# An antibody Fv at the surface of a barstar domain

The target was a bacterial protein containing a barstar domain, named after the inhibitor of the ribonuclease barnase. Its binding site spanned helices and adjoining loops, with acidic side chains lying among aromatic and aliphatic ones. All structures and binding effects described here were computed, and none was measured.

Target sequence: MKKEITIDGNRIYDKKSFYEEINRVFMYNEEWKLGESLDALDDLFYGGFGCVKVNEEVRLIWKNFKENQQLFGYDFTLNFYREKLQNPQMFDSKLIEKRLKELEEGKGMTYFDMILAIISEHPTIELVKK

Starting Fv: VH: QVQLVQSGAEVKKPGASVKVSCKASGYTSKAYSTHWVRQAPGQGLEWMGRIAFDRDDIKYAPRLQDRVTMTRDTSTSTVYMELSSLRSEDTAVYYCARFDIFPPIYEGDKDYWGQGTTVTVSS VL: DVVMTQSPLSLPVTLGQPASISCKSSQSVTTRFDELYANWFQQRPGQSPRRLIYKSSLRDSGVPDRFSGSGSGTDFTLKISRVEAEDVGVYYCMQDVHFPATFGQGTRLEIK

Backbone model:
């Protein structure tokens, strides 16, 4: 029987609270916290730290899925990239400008699309949308 | 604090093998990989590979993959690097190091390095 | 393999003056989520290396603020605003985004 982990989307109202929820349900057995980045989220799903073992099969139940999808949609993603442009020492400004243009032209991924893409790339994770 | 303590210096003949140990103390986080990096006399750093401590994730530098083996003993918090078919150009200081699993999981973490193990290969 | 090319390879600096070390990668070291992942290490004489900068610009814990990093895609820079005697050593850039991880050839910083 697969391990079940539930993301309570009712606790999520911004980027910070999303990563707080991820830490709450995945990292409760660690003395440190997962970083607030998509790169960190990707690594989490390989397992080997937190509550998930390497290659462990997980049923990931996401409550309030549609509301969270809307929360991290187009407008959120525009702001996400614009904030990165204010920190060119940390981010490749030319690439971020390209991402912004793609999003404005209807070709880009929202932040939520990127989360779903990460999940889909880990075959041990079965996403259940609630 | 976290310390990485390596086994002592080794003198080997060409064709032999060497096994260097790296023992971690100070805490027991499962989130790290141990990297092996060597430095020939007067030369720069060369990445040899990495082994995750509590995951089945071992990667060897392609140049060395036929000669290097990394193993771990979770009960003693020790990792091992074995290099076989030694040549004179393998003479180097061998370091174990722990830095972030790529990509970094915890912001503001620091790296830890062993003291280095000198391996001398001479006839 | 991604080649990390440093310049200069030898850097004599007057005490108290700024220093700048350049590193160029043969491929972009940007993750698919648009973060730059280049690292800088310092190796003082007779010591193990230590990391100074990760993710191109973030200082590791305990690294003085006179060290700063920056970069864009394939070009990365380590700057020391005022060189101190303890900064003598060899500096290496490094990437670990692309397998295998690779270091630059090193820049030897000396007080002239």
């Amino acid at each position: 029987m697969k391990k079940e982990i539930t993301i309570d989307g009712n606790r999520i109202y911004d980027k910070k609270s999303f990563y707080e929820e991820i830490n709450r349900v995945f990292m409760y057995n660690e003395e440190w916290k997962l970083g607030e980045s998509l790169d960190a989220l990707d690594d989490l799903f390989y397992g080997g730290f937190g509550c998930v073992k390497v290659n462990e099969e997980v049923r990931l139940i996401w409550k309030n899925f549609k509301e969270n999808q809307q929360l991290f949609g187009y407008d959120f993603t525009l702001n996400f990239y614009r904030e990165k442009l204010q920190n060119p020492q940390m981010f490749d400004s030319k690439l971020i400008e390209k991402r912004l243009k793609e999003l404005e032209e209807g070709k880009g991924m929202t932040y939520f699309d990127m989360i779903l893409a990460i999940i889909s790339e880990h075959p041990t994770i079965e996403l259940v949308k609630k | 604090q976290v310390q990485l303590v390596q086994s002592g210096a080794e003198v080997k003949k060409p064709g032999a093998s060497v096994k260097v140990s790296c023992k971690a103390s100070g805490y027991t986080s499962k989130a790290y990989s141990t990297h092996w990096v060597r430095q020939a006399p007067g030369q720069g750093l060369e990445w040899m590979g990495r082994i995750a401590f509590d995951r089945d994730d071992i990667k060897y530098a392609p140049r060395l993959q036929d000669r290097v083996t990394m193993t771990r003993d979770t009960s003693t918090s020790t990792v091992y690097m074995e290099l076989s078919s030694l040549r004179s150009e393998d003479t180097a200081v061998y370091y174990c190091a722990r830095f972030d699993i790529f990509p970094p999981i915890y912001e503001g973490d620091k790296d830890y390095w062993g003291q280095g193990t000198t391996v001398t290969v001479s006839s | 393999d991604v080649v990390m090319t440093q310049s200069p390879l030898s850097l004599p600096v007057t005490l108290g003056q700024p220093a700048s070390i350049s590193c160029k990668s043969s491929q972009s070291v940007t993750t698919r989520f648009d973060e730059l992942y280049a690292n800088w290490f310092q190796q003082r004489p007779g010591q193990s290396p230590r990391r100074l900068i990760y993710k191109s610009s973030l200082r590791d814990s305990g690294v003085p603020d006179r060290f700063s990093g920056s970069g864009s895609g394939t070009d990365f820079t380590l700057k020391i605003s005022r060189v101190e005697a303890e900064d003598v050593g060899v500096y290496y850039c490094m990437q670990d985004v692309h397998f295998p991880a690779t270091f630059g050839q090193g820049t030897r910083l000396e007080i002239k």

Binder residues carry the prefix H: or L: for the heavy or light chain, while target residues have none, and numbering is sequential along each chain. Each step mutated the parent sequence, meaning the best design up to that point, and was judged against it.

## Contacts of CDR-L1 and CDR-H2

The first step, L:L36F, replaced a CDR-L1 leucine that lay against the target loop residues M90, F91 and D92. The change decreased predicted affinity. The variant could not be docked with confidence, so its contacts were unknown, but the ring may have fitted this loop less well than leucine did.

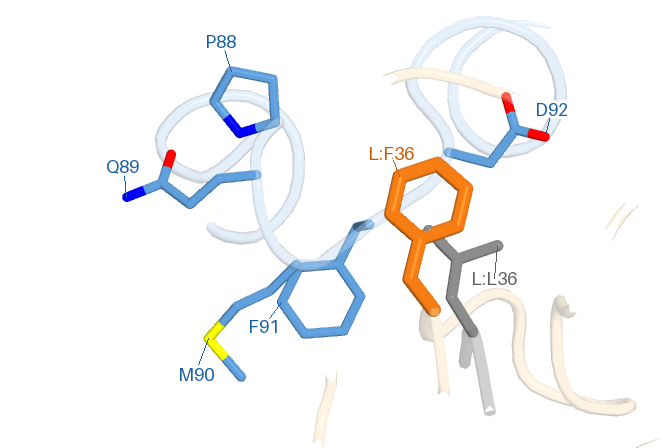
L:L36F beside target M90, F91 and D92, with the old side chain in gray, the new one in orange and target residues in blue. Throughout, dashed lines are the polar contacts of just the one model drawn; the text follows the consensus of the predictions, so the two can differ.

In CDR-H2, H:R55L replaced an arginine that formed a salt bridge with D43 and rested on G48 and V54. So edited, the Fv was expected to bind less strongly. No reliable complex emerged, though a plausible cause was that leucine lacks the reach and polar tip needed to engage D43.

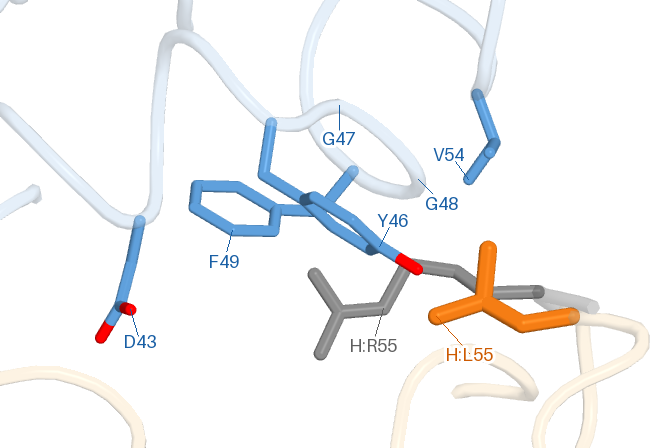
H:R55L with target D43, G48 and V54.

L:F33K altered a CDR-L1 phenylalanine that contacted L38, D39 and I118, with its backbone hydrogen-bonded to K84. Modelled binding was severely impaired, and the placement of the Fv became uncertain. A charged amine was probably unwelcome beside L38 and I118, even with an aspartate nearby.

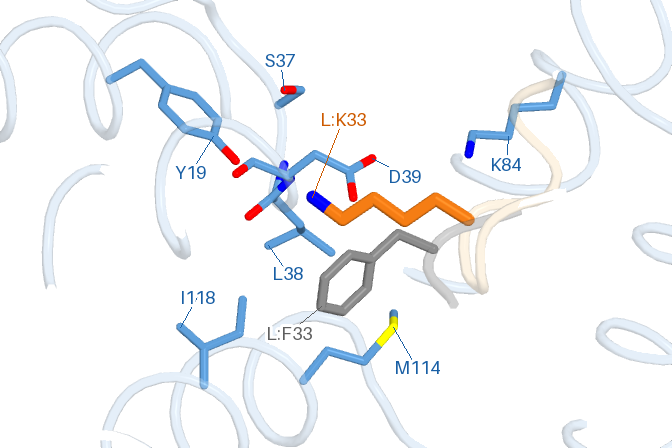
L:F33K laid onto the parent's pose, near target L38, D39, K84 and I118.

H:R55N placed a short, neutral amide where arginine had met D43, G48 and V54. The prediction flagged a possible loss of affinity. Asparagine kept only the contact with V54, which suggested that polarity alone could not substitute for the length and charge of arginine.

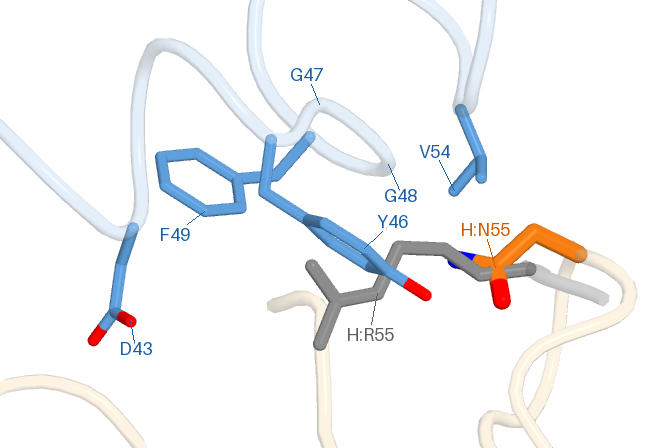
H:R55N with target D43, G48 and V54.

L:E35L exchanged a glutamate that touched F91 and sat close to the like charge of D39. This mutation lowered the computed affinity, although leucine lay against both M90 and F91 and new backbone hydrogen bonds joined L:D34 to D92 and L:L36 to M90. These contacts did not explain the loss, and relieving an apparent repulsion was evidently no guarantee of a gain.

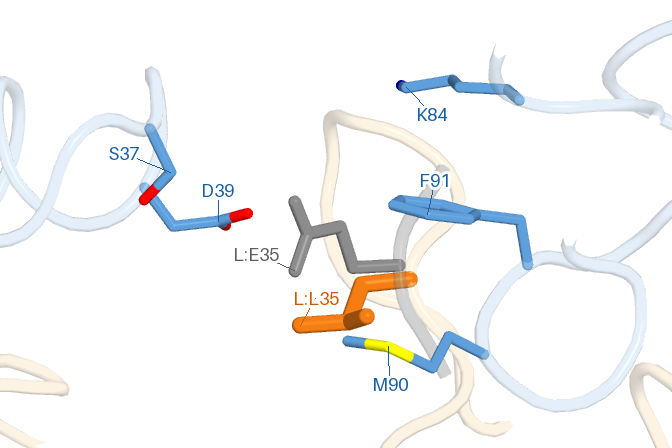
L:E35L among target D39, K84, M90 and F91.

L:L36D put a carboxylate in place of the leucine lying on M90, F91 and D92. With this mutation the Fv was predicted to bind more weakly, and no dependable geometry was obtained. Aspartate presumably gave up nonpolar contact and may also have repelled D92. The starting Fv thus remained the parent sequence.

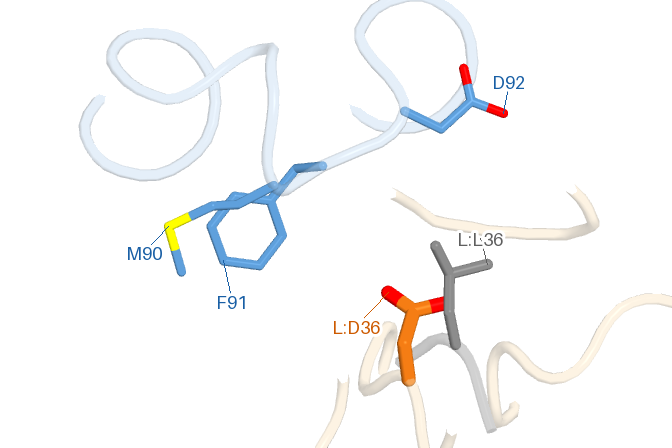
L:L36D beside target M90, F91 and D92.

## The heavy-chain rim and the middle of CDR-L1

H:D54A shortened a CDR-H2 aspartate that only grazed G48 and V54. Predicted binding was improved, and the variant became the parent sequence. Alanine brushed the same residues just as lightly, so direct contacts offered no explanation. Removing a negative charge near an acidic site may have helped.

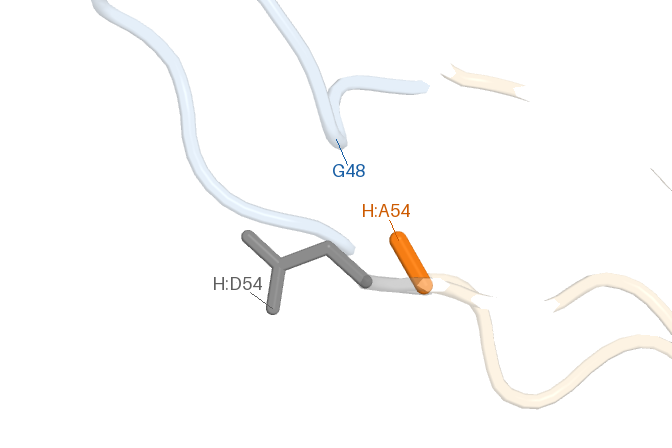
H:D54A next to target G48.

H:S29F enlarged a CDR-H1 serine that had hydrogen-bonded to W32 in the starting model but had no persistent target contact in the current parent. The calculation pointed to a loss of affinity, and serine was retained. Phenylalanine found no steady partner either, while H:A31 lost contact with F49 and H:R55 lost a hydrogen bond to the G47 backbone. The bulky ring may therefore have acted indirectly, by shifting the neighbouring loops.

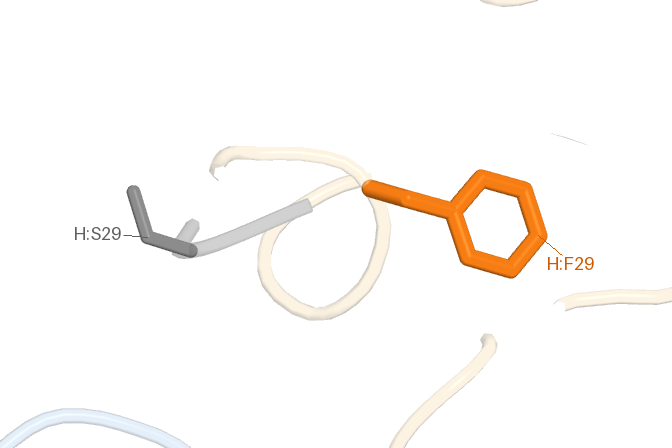
H:S29F with the parent laid onto the new pose and no target residue near enough to be drawn.

L:F33H substituted an imidazole for the phenyl ring that lay on L38, D39 and I118. The change sharply decreased predicted affinity and left no trustworthy model of the complex. Together with the lysine result, this implied that the patch called for a hydrophobic side chain, and that a smaller, polar aromatic ring was insufficient.

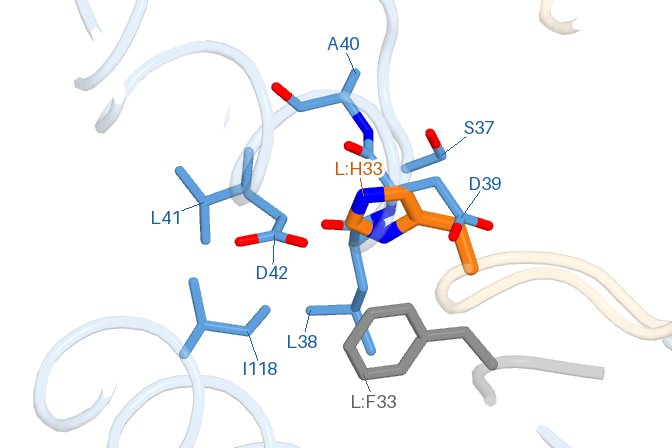
L:F33H laid onto the parent's pose, near target L38, D39 and I118.

## Contacts of CDR-H3 and CDR-L1

In CDR-H3, H:P104F replaced a proline in marginal contact with A40. The resulting Fv was expected to bind more strongly, and the mutation joined H:D54A in the parent sequence. Phenylalanine merely skimmed W32, K33 and G35, while H:P103 lost its contact with D39 and H:I105 its backbone hydrogen bond with G35. The contacts left the gain unexplained, although removing a proline may have let the loop adopt a more suitable shape.

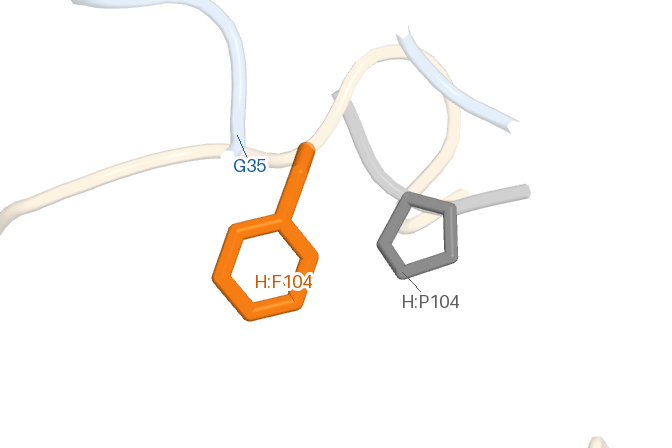
H:P104F next to target G35.

L:R32M removed the CDR-L1 arginine that formed salt bridges with both D42 and E121. Computed binding was greatly impaired. Methionine made no lasting contact, L:T30 parted from L95, and H:R55 lost hydrogen bonds to the backbones of D43 and G47. New contacts with M90, a backbone hydrogen bond from L:L36 and packing by L:L58, did not compensate. The paired salt bridges probably helped to position the whole Fv.

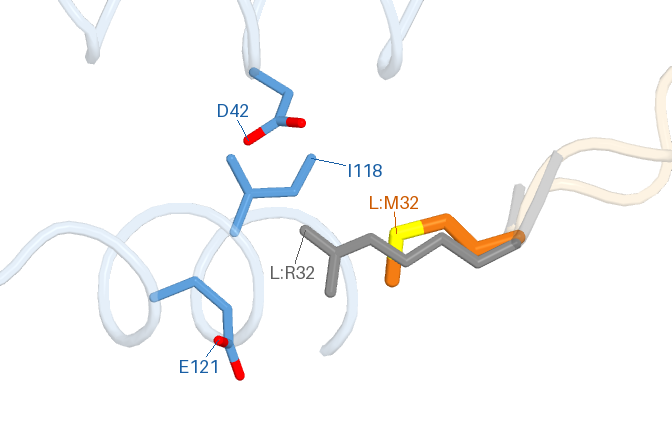
L:R32M with target D42, I118 and E121.

L:L36I swapped the leucine, which now rested on M90 and F91, for its isomer. The prediction signalled a possible drop in affinity, and leucine stayed. Isoleucine touched the same residues, so the contacts gave no clear cause. Since phenylalanine and aspartate had also fared worse, the position seemed sensitive to the precise shape of its side chain.

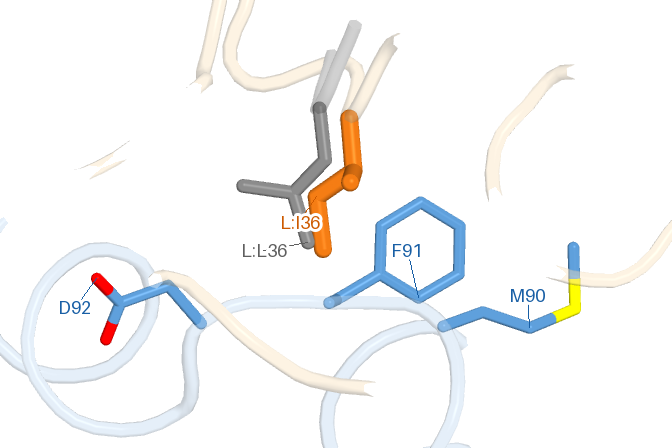
L:L36I beside target M90, F91 and D92.

H:I105A trimmed a CDR-H3 isoleucine that had originally lain on W32 and F49 but, in the current parent, only grazed K33. The change increased predicted affinity and was carried forward. Alanine settled against W32 and F49, and its backbone hydrogen-bonded to D43 and to the G35 backbone. The smaller side chain probably allowed the main chain to approach the target more closely.

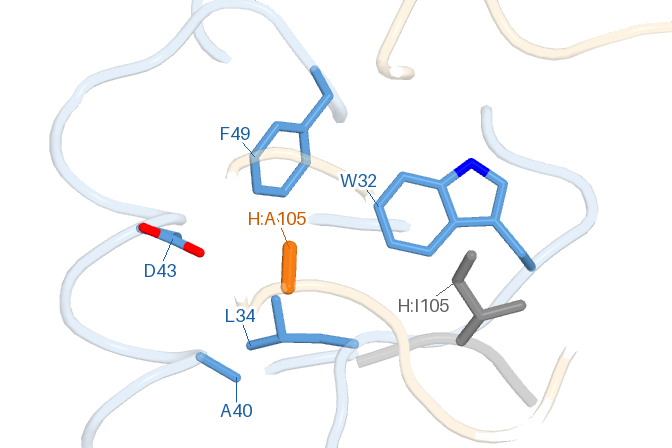
H:I105A with the parent laid onto the new pose, near target W32, D43 and F49.

H:F102D replaced a CDR-H3 phenylalanine that covered D43, G48 and F49. With aspartate there, the Fv was predicted to bind far less strongly, and the mutation was discarded. Its position on the target could not be established, but the likely costs were lost aromatic packing and a negative charge brought close to D43.

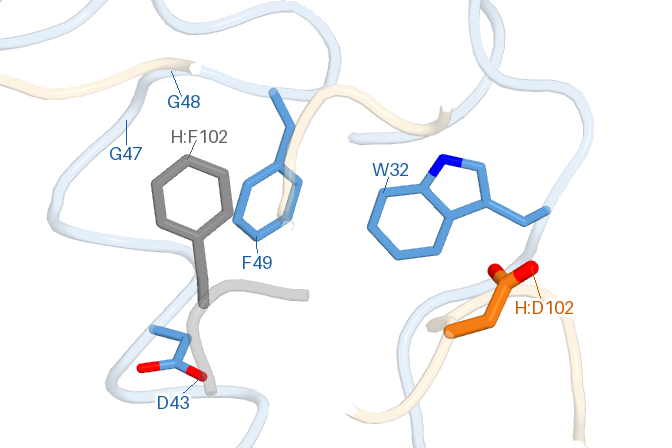
H:F102D laid onto the parent's pose, near target D43, G48 and F49.

## The interface as a whole

The best design was H:D54A+H:P104F+H:I105A, with an unchanged light chain. It was predicted to bind far better than the starting Fv, and its interface was modelled with confidence.

Final Fv: VH: QVQLVQSGAEVKKPGASVKVSCKASGYTSKAYSTHWVRQAPGQGLEWMGRIAFARDDIKYAPRLQDRVTMTRDTSTSTVYMELSSLRSEDTAVYYCARFDIFPFAYEGDKDYWGQGTTVTVSS VL: DVVMTQSPLSLPVTLGQPASISCKSSQSVTTRFDELYANWFQQRPGQSPRRLIYKSSLRDSGVPDRFSGSGSGTDFTLKISRVEAEDVGVYYCMQDVHFPATFGQGTRLEIK

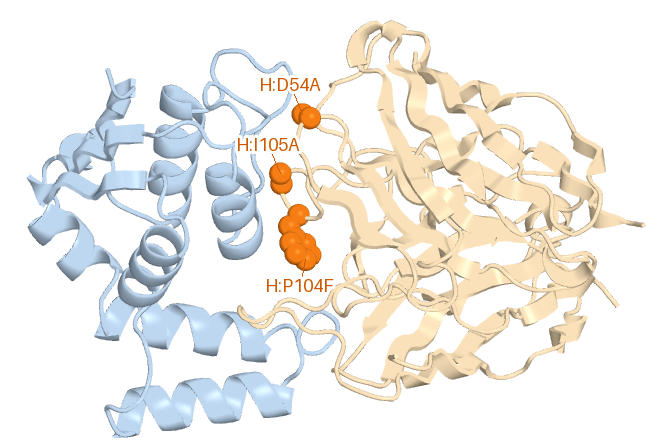
The final complex, with the target in pale blue, the binder in pale orange and the side chains of H:D54A+H:P104F+H:I105A as orange spheres.

The predictions most clearly favored an arginine at L:32 to bridge D42 and E121, a hydrophobic ring at L:33 against L38 and I118, and another at H:102 over G48 and F49. They also preferred leucine at L:36 for M90 and F91, and glutamate at L:35, which paired with K84 in the final model. Arginine was favored at H:55, although it ended against Y46 and V54 without its initial salt bridge.

The computed gains came from alanine in place of an acid at H:54, phenylalanine at H:104, which finally lay on D39 and D43, and, alongside that phenylalanine, a small residue at H:105 next to W32 and F49. The predictions argued against charged or polar replacements on the hydrophobic patches, neutral substitutes for either arginine, and a bulky ring at H:29.